A phenylalanine offers its aromatic ring from a strand of the target, a DUF192 domain-containing protein from Lentisphaerota. Nearby lies a loop with a run of arginine, tyrosine, tryptophan and proline, and a nanobody was modelled against both features. All structures and binding effects described here were computed, and none was measured.

Target sequence: MKSLITSILLLCLLPKTLCADKPRYWPLLIGDMFFDKIELALTDEEQQKGLMWRRKLEPEQGMLFVYQSERMLSFWMKNTLLPLDIVFLDRDGVVVAIKEMQPEPGQGEQESLQEYERRLPSYGSELPAAYALELKQGSCAMLGLQVGDKIELHTLALQKMRAQSVK

Starting nanobody: EVQLVESGGGVVQPGGSLRLSCAASGSIGDVLAPAWYRQAPGKQRELVALILFPTYIHSADSVKGRFTISRVNAKDTVYLQMNSLRPEDTALYYCYMMYDTDEGTESYWGQGTLVTVSS

Predicted complex (target, then binder):
Amino acid sequence: MKSLITSILLLCLLPKTLCADKPRYWPLLIGDMFFDKIELALTDEEQQKGLMWRRKLEPEQGMLFVYQSERMLSFWMKNTLLPLDIVFLDRDGVVVAIKEMQPEPGQGEQESLQEYERRLPSYGSELPAAYALELKQGSCAMLGLQVGDKIELHTLALQKMRAQSVK
Amino acid sequence: EVQLVESGGGVVQPGGSLRLSCAASGSIGDVLAPAWYRQAPGKQRELVALILFPTYIHSADSVKGRFTISRVNAKDTVYLQMNSLRPEDTALYYCYMMYDTDEGTESYWGQGTLVTVSS
């Protein structure tokens, strides 16, 4: 990891930085549908937050999680209010798994964080993946998206952006 | 801020051609996905064509083989070449540009240019 994290975090906190609070969107075309409001999750902090607490997700919205290399990925619906589809993609943008993810009851008032997290289902990539794409549930079915399909990601640009933003 | 100005619309006979242009008033960052949309009377706005990053080009099935989006290198100018025009291509055509800026992502729409295909 680069030591850039400390400098970026301090910069983003002190000036109420526009770079930490502004969404960075990425264009994706899947079938006939252009998604022009896919947020990027490049840093560990962005990836841990994901789509937590979102109350609405329009059809052209979603989140693309960008990892440095292929690995077994595991996702949960912690603090996530909307039902989602998740698409796991290998380093070439080929779909390796698709899952439907359901919201879980929120953390109870008498429930510790550890107890809450322990009861959350895990949704895995099943094969190594370098990207995960979260969309409004039903999007994958509407698009006819299947394992083995390729999504054009412009992977070189995404990895450059990730490297510039991570530690 | 950026203003997008479309030009090149007009009245043309079936089978004819038009070339639409979209010029940006300035540059605020890298253009990620220039696109053309259209809206026919009584219909929803629909994607016509887009460029995804430098080389991936998409045209909607209804115009595939007839319409081609292009851009000039390093310019914020985008074209739509429309060939073999049909009456059903009559619509208001909108330019769309998505920019990646240091402060985040910003999207802009033009005001539209009317294309009418009639004999």

Residues are numbered sequentially along each chain, without an antibody numbering scheme. In the starting model, the nanobody's CDR1 and CDR2 met the target around Trp26, Pro27 and Phe34, while CDR3 ran from the target's Arg24 to Asp36. Every mutation was in the nanobody, and each variant was compared with the parent, the best design up to that point.

## Glutamate at 33

Ala33Glu, in CDR1, was predicted to be severely harmful. The alanine had rested against the target's Pro27 and Phe34, whereas the variant could not be placed on the target with confidence. A carboxylate pushed between these nonpolar rings would probably give up water without finding a compensating partner.

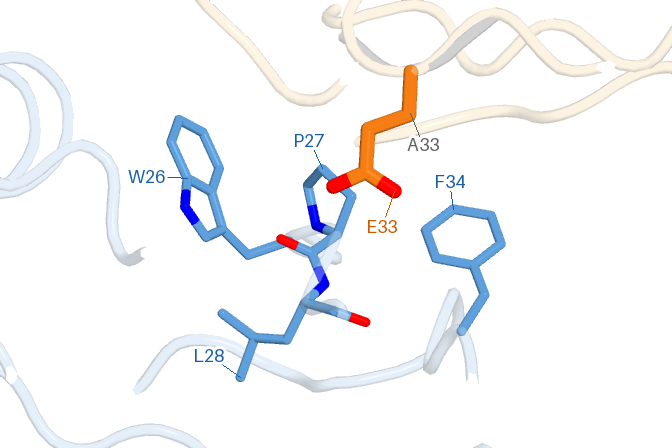
Ala33Glu is laid onto the parent's pose near Pro27 and Phe34, with the old side chain gray, the new one orange and target residues blue. These views use one predicted model apiece and draw its polar contacts as dashes; only those that persist from model to model count as bonds in the text.

## Isoleucine at 98

In CDR3, Met98Ile was computed to be unfavorable. Methionine had spanned the target's Tyr25, Trp26, Pro27 and Asp36. Isoleucine kept Asp36 and touched Phe34, but let go of the three loop residues. Both side chains are hydrophobic, so the difference probably lay in shape: methionine is long and flexible, while isoleucine branches near the backbone.

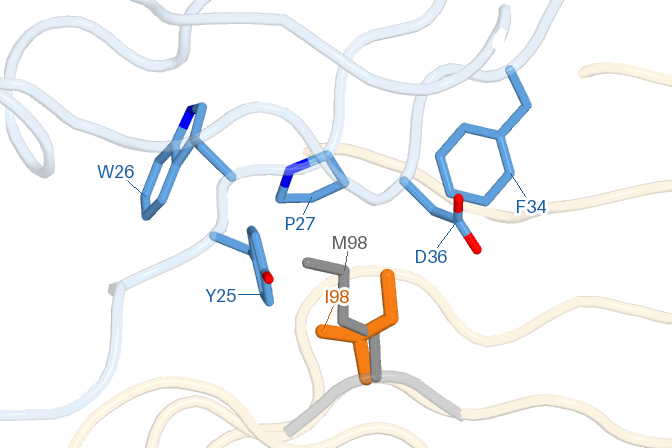
Met98Ile is shown with the target's Tyr25, Trp26, Pro27, Phe34 and Asp36.

## Tryptophan at 105

Thr105Trp, also in CDR3, was predicted to be harmful. Threonine had lain against the target's Arg24 and Tyr25 and hydrogen-bonded to the Tyr25 backbone. Tryptophan covered Tyr25, Trp26 and Pro27 but lost that bond, and the nanobody's Met98 parted from Trp26. The broad ring apparently could not repay the interactions it displaced.

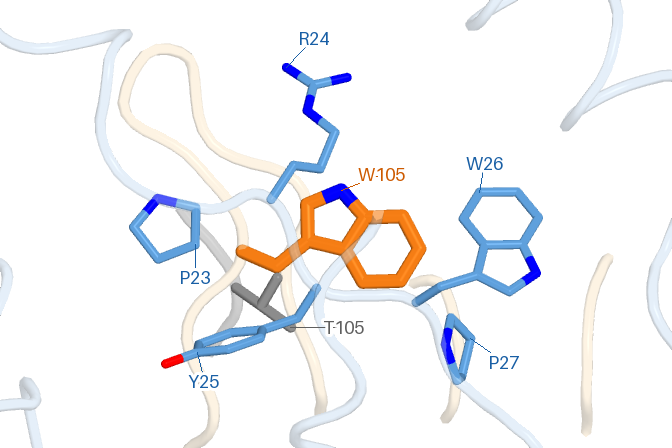
Thr105Trp appears beside the target loop from Pro23 to Pro27.

## Threonine at 98

The Met98Thr variant was computed to be unfavorable. Where methionine had bridged the target's Tyr25–Pro27 stretch and Asp36, threonine made no lasting contact. It was probably too short to cross the gap.

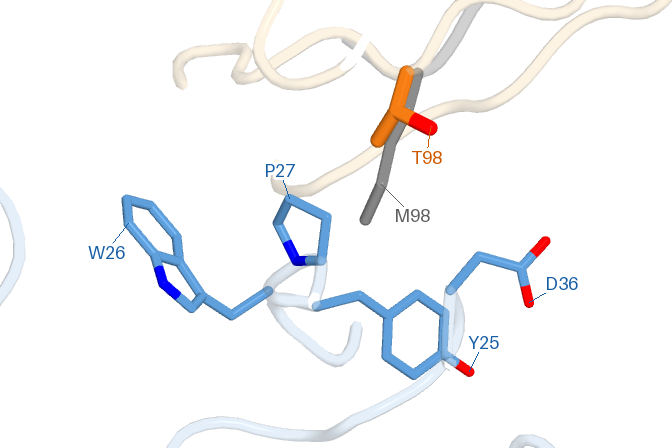
Met98Thr is shown with the target's Tyr25, Trp26, Pro27 and Asp36.

## Phenylalanine at 52

Leu52Phe, in CDR2, was predicted to be harmful. Leucine had leaned on the target's Pro27, and phenylalanine added Leu28 and Glu152 to that contact. These gains do not explain the result, although a rigid ring may have fitted the space awkwardly. Touching more of the target did not guarantee a better design.

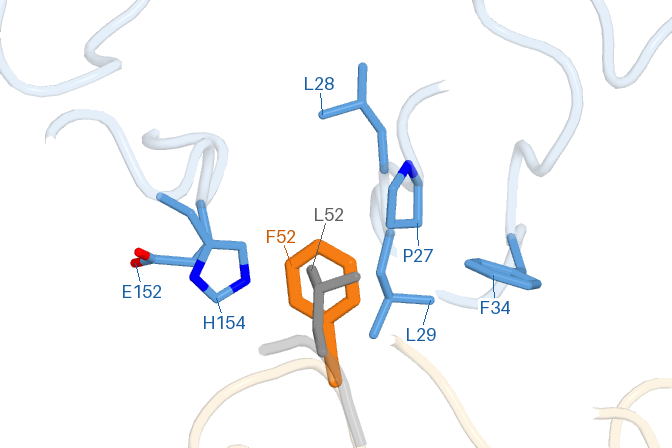
Leu52Phe is drawn among target residues including Pro27, Leu28 and Glu152.

## Isoleucine at 105

The effect of Thr105Ile was computed to be unfavorable. Isoleucine still touched the target's Tyr25, but lost threonine's backbone hydrogen bond and its contact with Arg24. Elsewhere, the nanobody's Leu32 left Pro27 and its Met98 left Trp26. Isoleucine branches like threonine but has no hydroxyl, which suggests that this polar group helped hold CDR3 against the target loop.

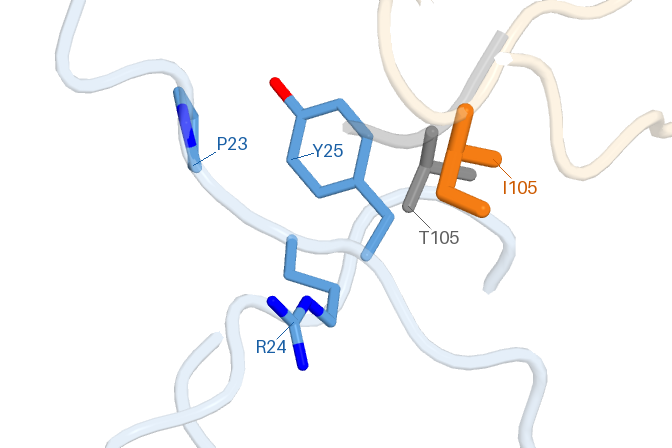
Thr105Ile appears next to the target's Pro23, Arg24 and Tyr25.

## Tyrosine at 50

Leu50Tyr, in CDR2, was predicted to be very harmful. Leucine had nestled against the target's Phe34, and with tyrosine no reliable binding mode emerged. Aromatic rings can pair well when they have room, but here the larger, polar-tipped side chain may have crowded a close hydrophobic fit.

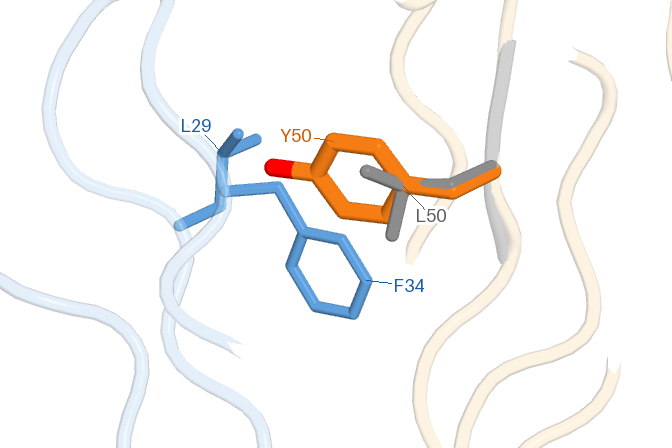
Leu50Tyr is superimposed on the parent's pose near the target's Leu29 and Phe34.

## Glutamine at 101

Thr101Gln, in CDR3, was predicted to be harmless, though it offered no gain and was not kept. Threonine had only grazed the target's Arg24, and glutamine did the same. In this parent, exchanging one polar side chain for another seemed to put little at stake.

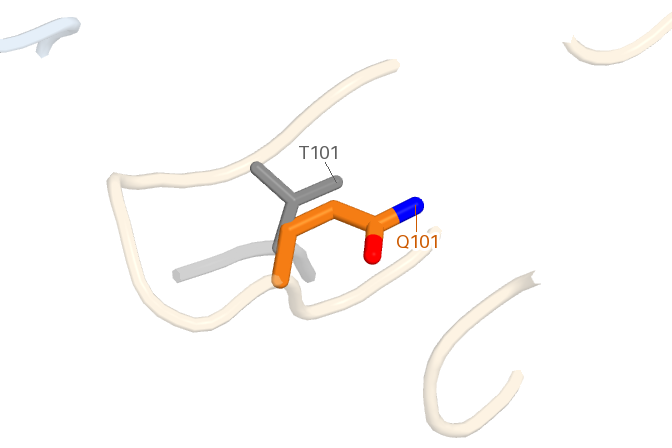
Thr101Gln is shown with no target residue close enough to draw.

## Aspartate at 96

Tyr96Asp, at the base of CDR3, was computed to be strongly unfavorable. Tyrosine had done two jobs, lying against the target's Phe34 and Asp36 and hydrogen-bonding to Asp36. The variant's position on the target was uncertain. Aspartate removed the aromatic surface and would have brought a negative charge toward another, and either change could account for the outcome.

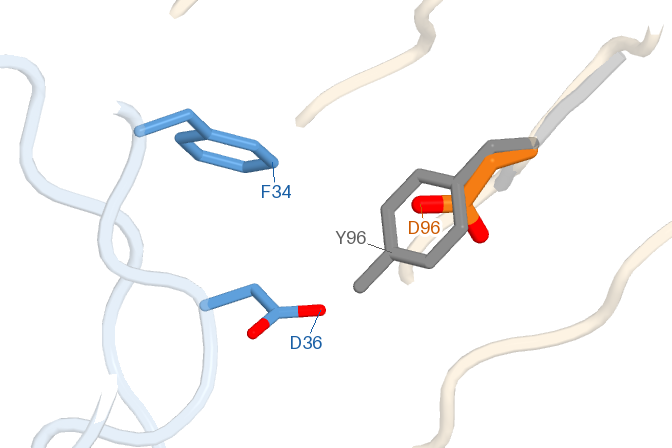
Tyr96Asp is laid onto the parent's pose beside the target's Phe34 and Asp36.

## Lysine at 98

The Met98Lys substitution was predicted to be severely harmful, and it yielded no dependable model of the complex. Lysine has methionine's reach and could in principle pair with the target's Asp36. However, methionine's other neighbors were the rings of Tyr25, Trp26 and Pro27, among which a charged tip was probably costly to bury.

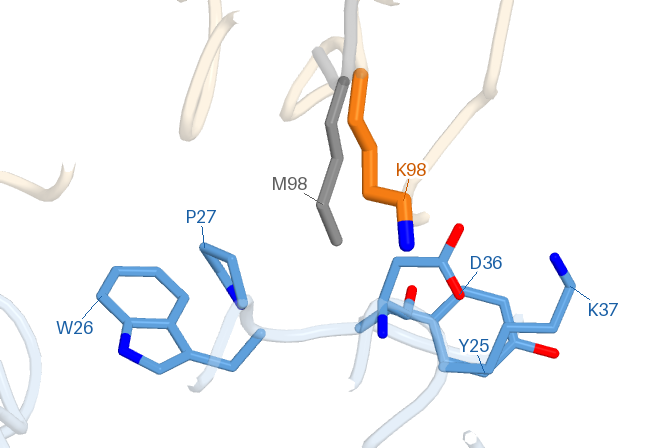
Met98Lys is superimposed on the parent's pose near the target's Tyr25, Trp26, Pro27, Asp36 and Lys37.

## Isoleucine at 52

Leu52Ile was predicted to be helpful, and this variant became the parent. Isoleucine kept leucine's contact with the target's Pro27 and also reached His154. Its surroundings shifted: the nanobody's Ala33 lost Pro27, and its Phe53 drew back from Trp26 and His154. Leucine and isoleucine are isomers, so the benefit presumably came from shape. Taken with the phenylalanine result, this suggested a preference for a compact aliphatic group.

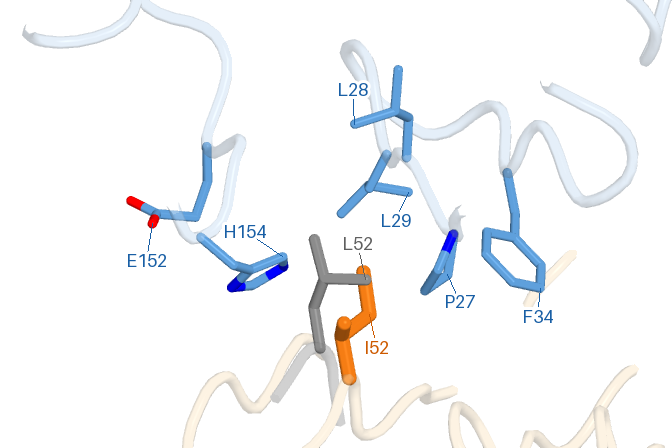
Leu52Ile is drawn among target residues including Pro27, Leu28 and His154.

## Leucine at 56

Added to Leu52Ile, the CDR2 mutation Tyr56Leu was computed to be favorable and was carried forward. In the parent, tyrosine had touched the target's Leu29, Glu152 and His154, and leucine retained Leu29 and Glu152. Meanwhile the nanobody's Ile52 gained Leu28, and the backbone of its framework residue Asp61 formed a hydrogen bond with the target's Asp32. The smaller side chain may have let this face of the nanobody settle closer.

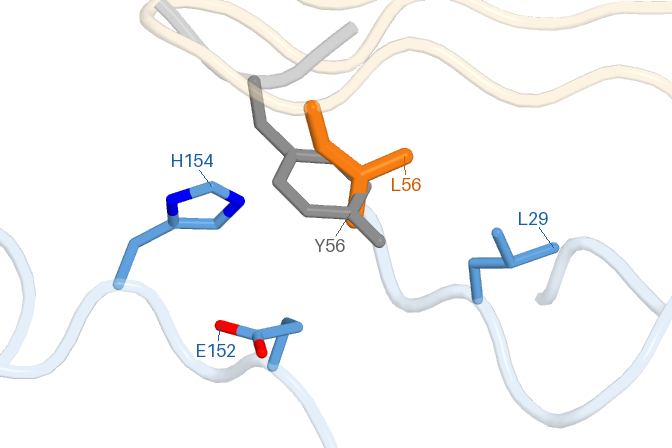
Tyr56Leu is shown with the target's Leu29, Glu152 and His154.

## Methionine at 53

With Ile52 and Leu56 in place, Phe53Met in CDR2 was predicted to be harmless, and the parent stayed unchanged. Phenylalanine now merely brushed the target's His154, as did methionine. The ring had been part of the starting interface but seemed to contribute little after the neighboring changes.

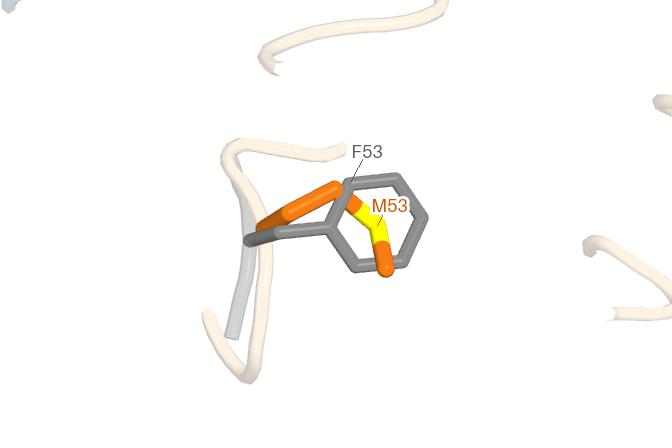
Phe53Met appears without target residues, as none lies near enough to draw.

## Tryptophan at 105 in the new parent

On the doubly mutated parent, Thr105Trp was computed to be strongly unfavorable. Here threonine had a backbone-to-backbone hydrogen bond with the target's Pro23, besides its bond to the Tyr25 backbone and its packing against Arg24 and Tyr25. Tryptophan touched Tyr25 and Trp26 but made neither bond, and the salt bridge from the nanobody's Asp100 to Arg24 disappeared. The penalty was larger than before, perhaps because there was a fuller polar network to disrupt.

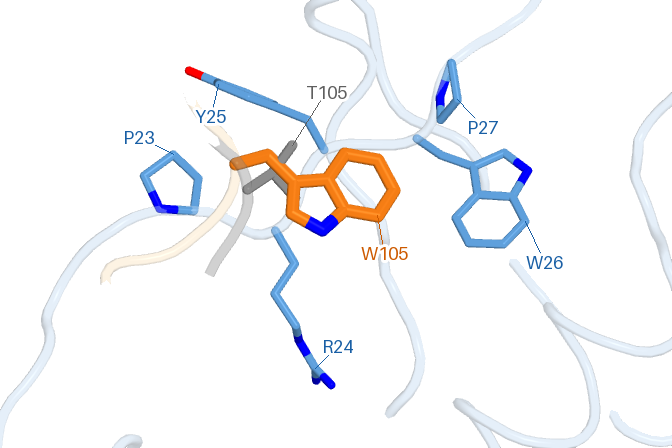
Thr105Trp is drawn alongside the target's Pro23, Arg24, Tyr25, Trp26 and Pro27.

## Glutamine at 101 in the new parent

In the same background, Thr101Gln was predicted to be harmful. The backbone of Thr101 now hydrogen-bonded to the target's Arg24, whereas glutamine held no stable contact. The nanobody's Thr105 gained a bond to the Arg24 backbone but lost the one to Pro23. Also gone were its Asp100 salt bridge to Arg24 and its Asp61 bond to Asp32. Threonine may have supported a CDR3 conformation that the earlier parent had not relied on, showing why a tolerated mutation is worth retesting after other changes.

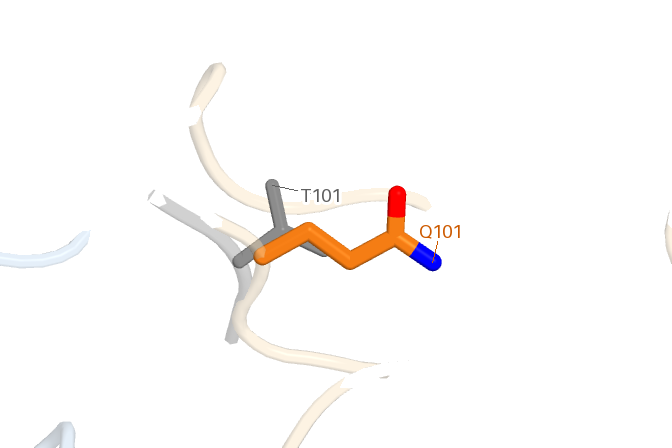
Thr101Gln is shown with the parent laid onto the variant's pose and no target residue within drawing distance.

## Valine at 33

Ala33Val was computed to be neutral and was not adopted. In this parent alanine touched only the target's Phe34, and valine reached Pro27 as well. The nanobody's Ala60 picked up a contact with Asp32, while its Ile52 lost Leu28. These changes may have cancelled out, and the position appeared to tolerate slightly more nonpolar bulk.

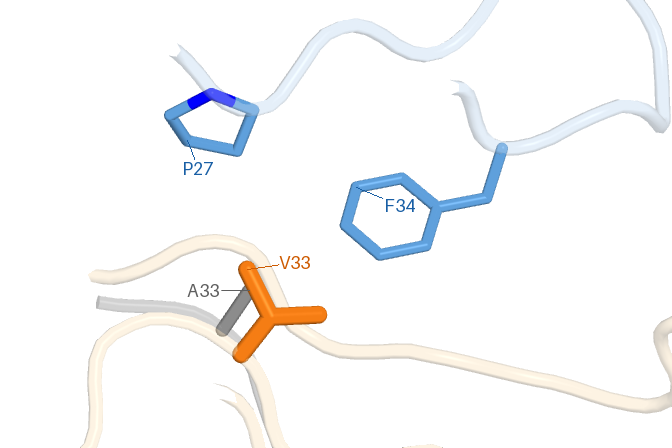
Ala33Val is shown with the target's Pro27 and Phe34.

## Glutamine at 106

Glu106Gln, in CDR3, was predicted to be harmless but no improvement, so glutamate stayed. It had formed a salt bridge with the target's Lys22, which the uncharged glutamine scarcely reached. Ion pairs at the edge of an interface compete with water, which may be why losing this one cost so little.

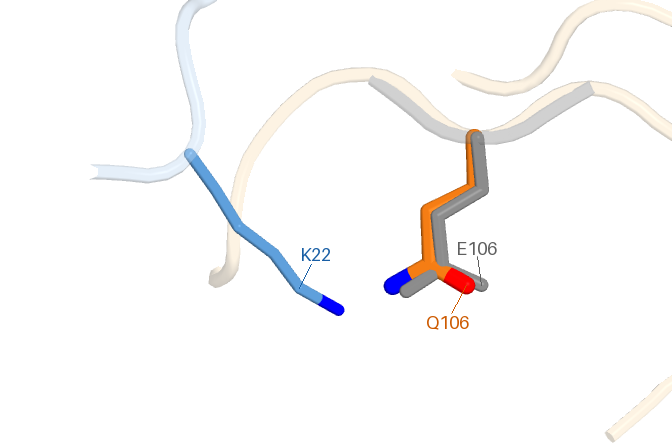
Glu106Gln appears beside the target's Lys22.

## Histidine at 98

Met98His was computed to be highly unfavorable. Histidine kept methionine's contacts with the target's Tyr25 and Pro27 and added a hydrogen bond to the Tyr25 backbone, but lost Asp36. The nanobody's Ala33 regained Pro27, while its His58 and Asp61 both lost hydrogen bonds to Asp32. A rigid polar ring may have shifted the whole fit, in keeping with a need for a long, pliable, nonpolar side chain here.

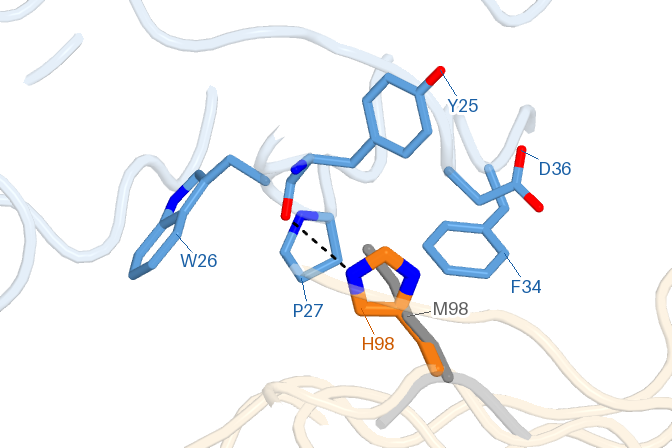
Met98His is drawn with the target's Tyr25, Trp26, Pro27, Phe34 and Asp36.

## What the predictions favor

The best design overall carried Leu52Ile+Tyr56Leu. It was predicted to be far better than the starting nanobody, and its interface was modelled with confidence.

Final nanobody: EVQLVESGGGVVQPGGSLRLSCAASGSIGDVLAPAWYRQAPGKQRELVALIIFPTLIHSADSVKGRFTISRVNAKDTVYLQMNSLRPEDTALYYCYMMYDTDEGTESYWGQGTLVTVSS

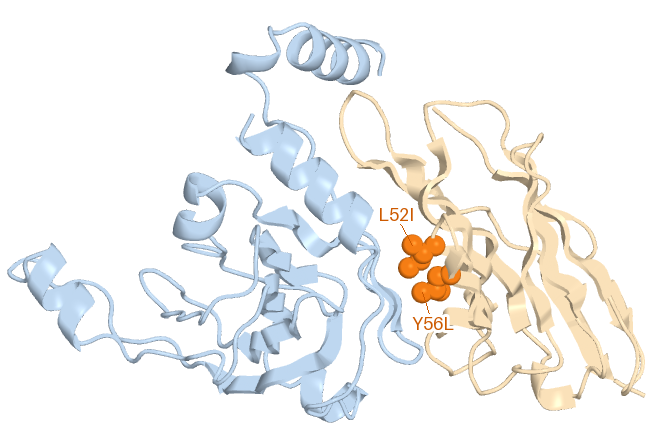
The final complex is shown with the target pale blue, the nanobody pale orange and the side chains changed by Leu52Ile+Tyr56Leu as orange spheres.

The predictions favored closely fitting aliphatic side chains over the target's Pro27, Leu28, Leu29 and Phe34. On the nanobody, that meant alanine or valine at 33, leucine at 50, isoleucine at 52 and leucine at 56. In CDR3 they favored Tyr96, which covered the target's Phe34 and hydrogen-bonded to Asp36, and the flexible Met98, which stretched from Tyr25 and Pro27 to Asp36.

Along the target's Pro23–Tyr25 loop, the models preferred small polar residues, with the nanobody's Thr101 and Thr105 making hydrogen bonds and its Asp100 pairing with Arg24. Its His58 and the backbone of Asp61 bonded to the target's Asp32, although those positions, like Asp100, were never varied. The ring at 53 and the charge at 106 appeared dispensable.

The computed outcomes argued against putting charges at 33, 96 or 98, or aromatic bulk at 50, 52 or 105. They also disfavored shorter or stiffer replacements for Met98, and changes that broke the hydrogen bonds holding CDR3 to the target loop.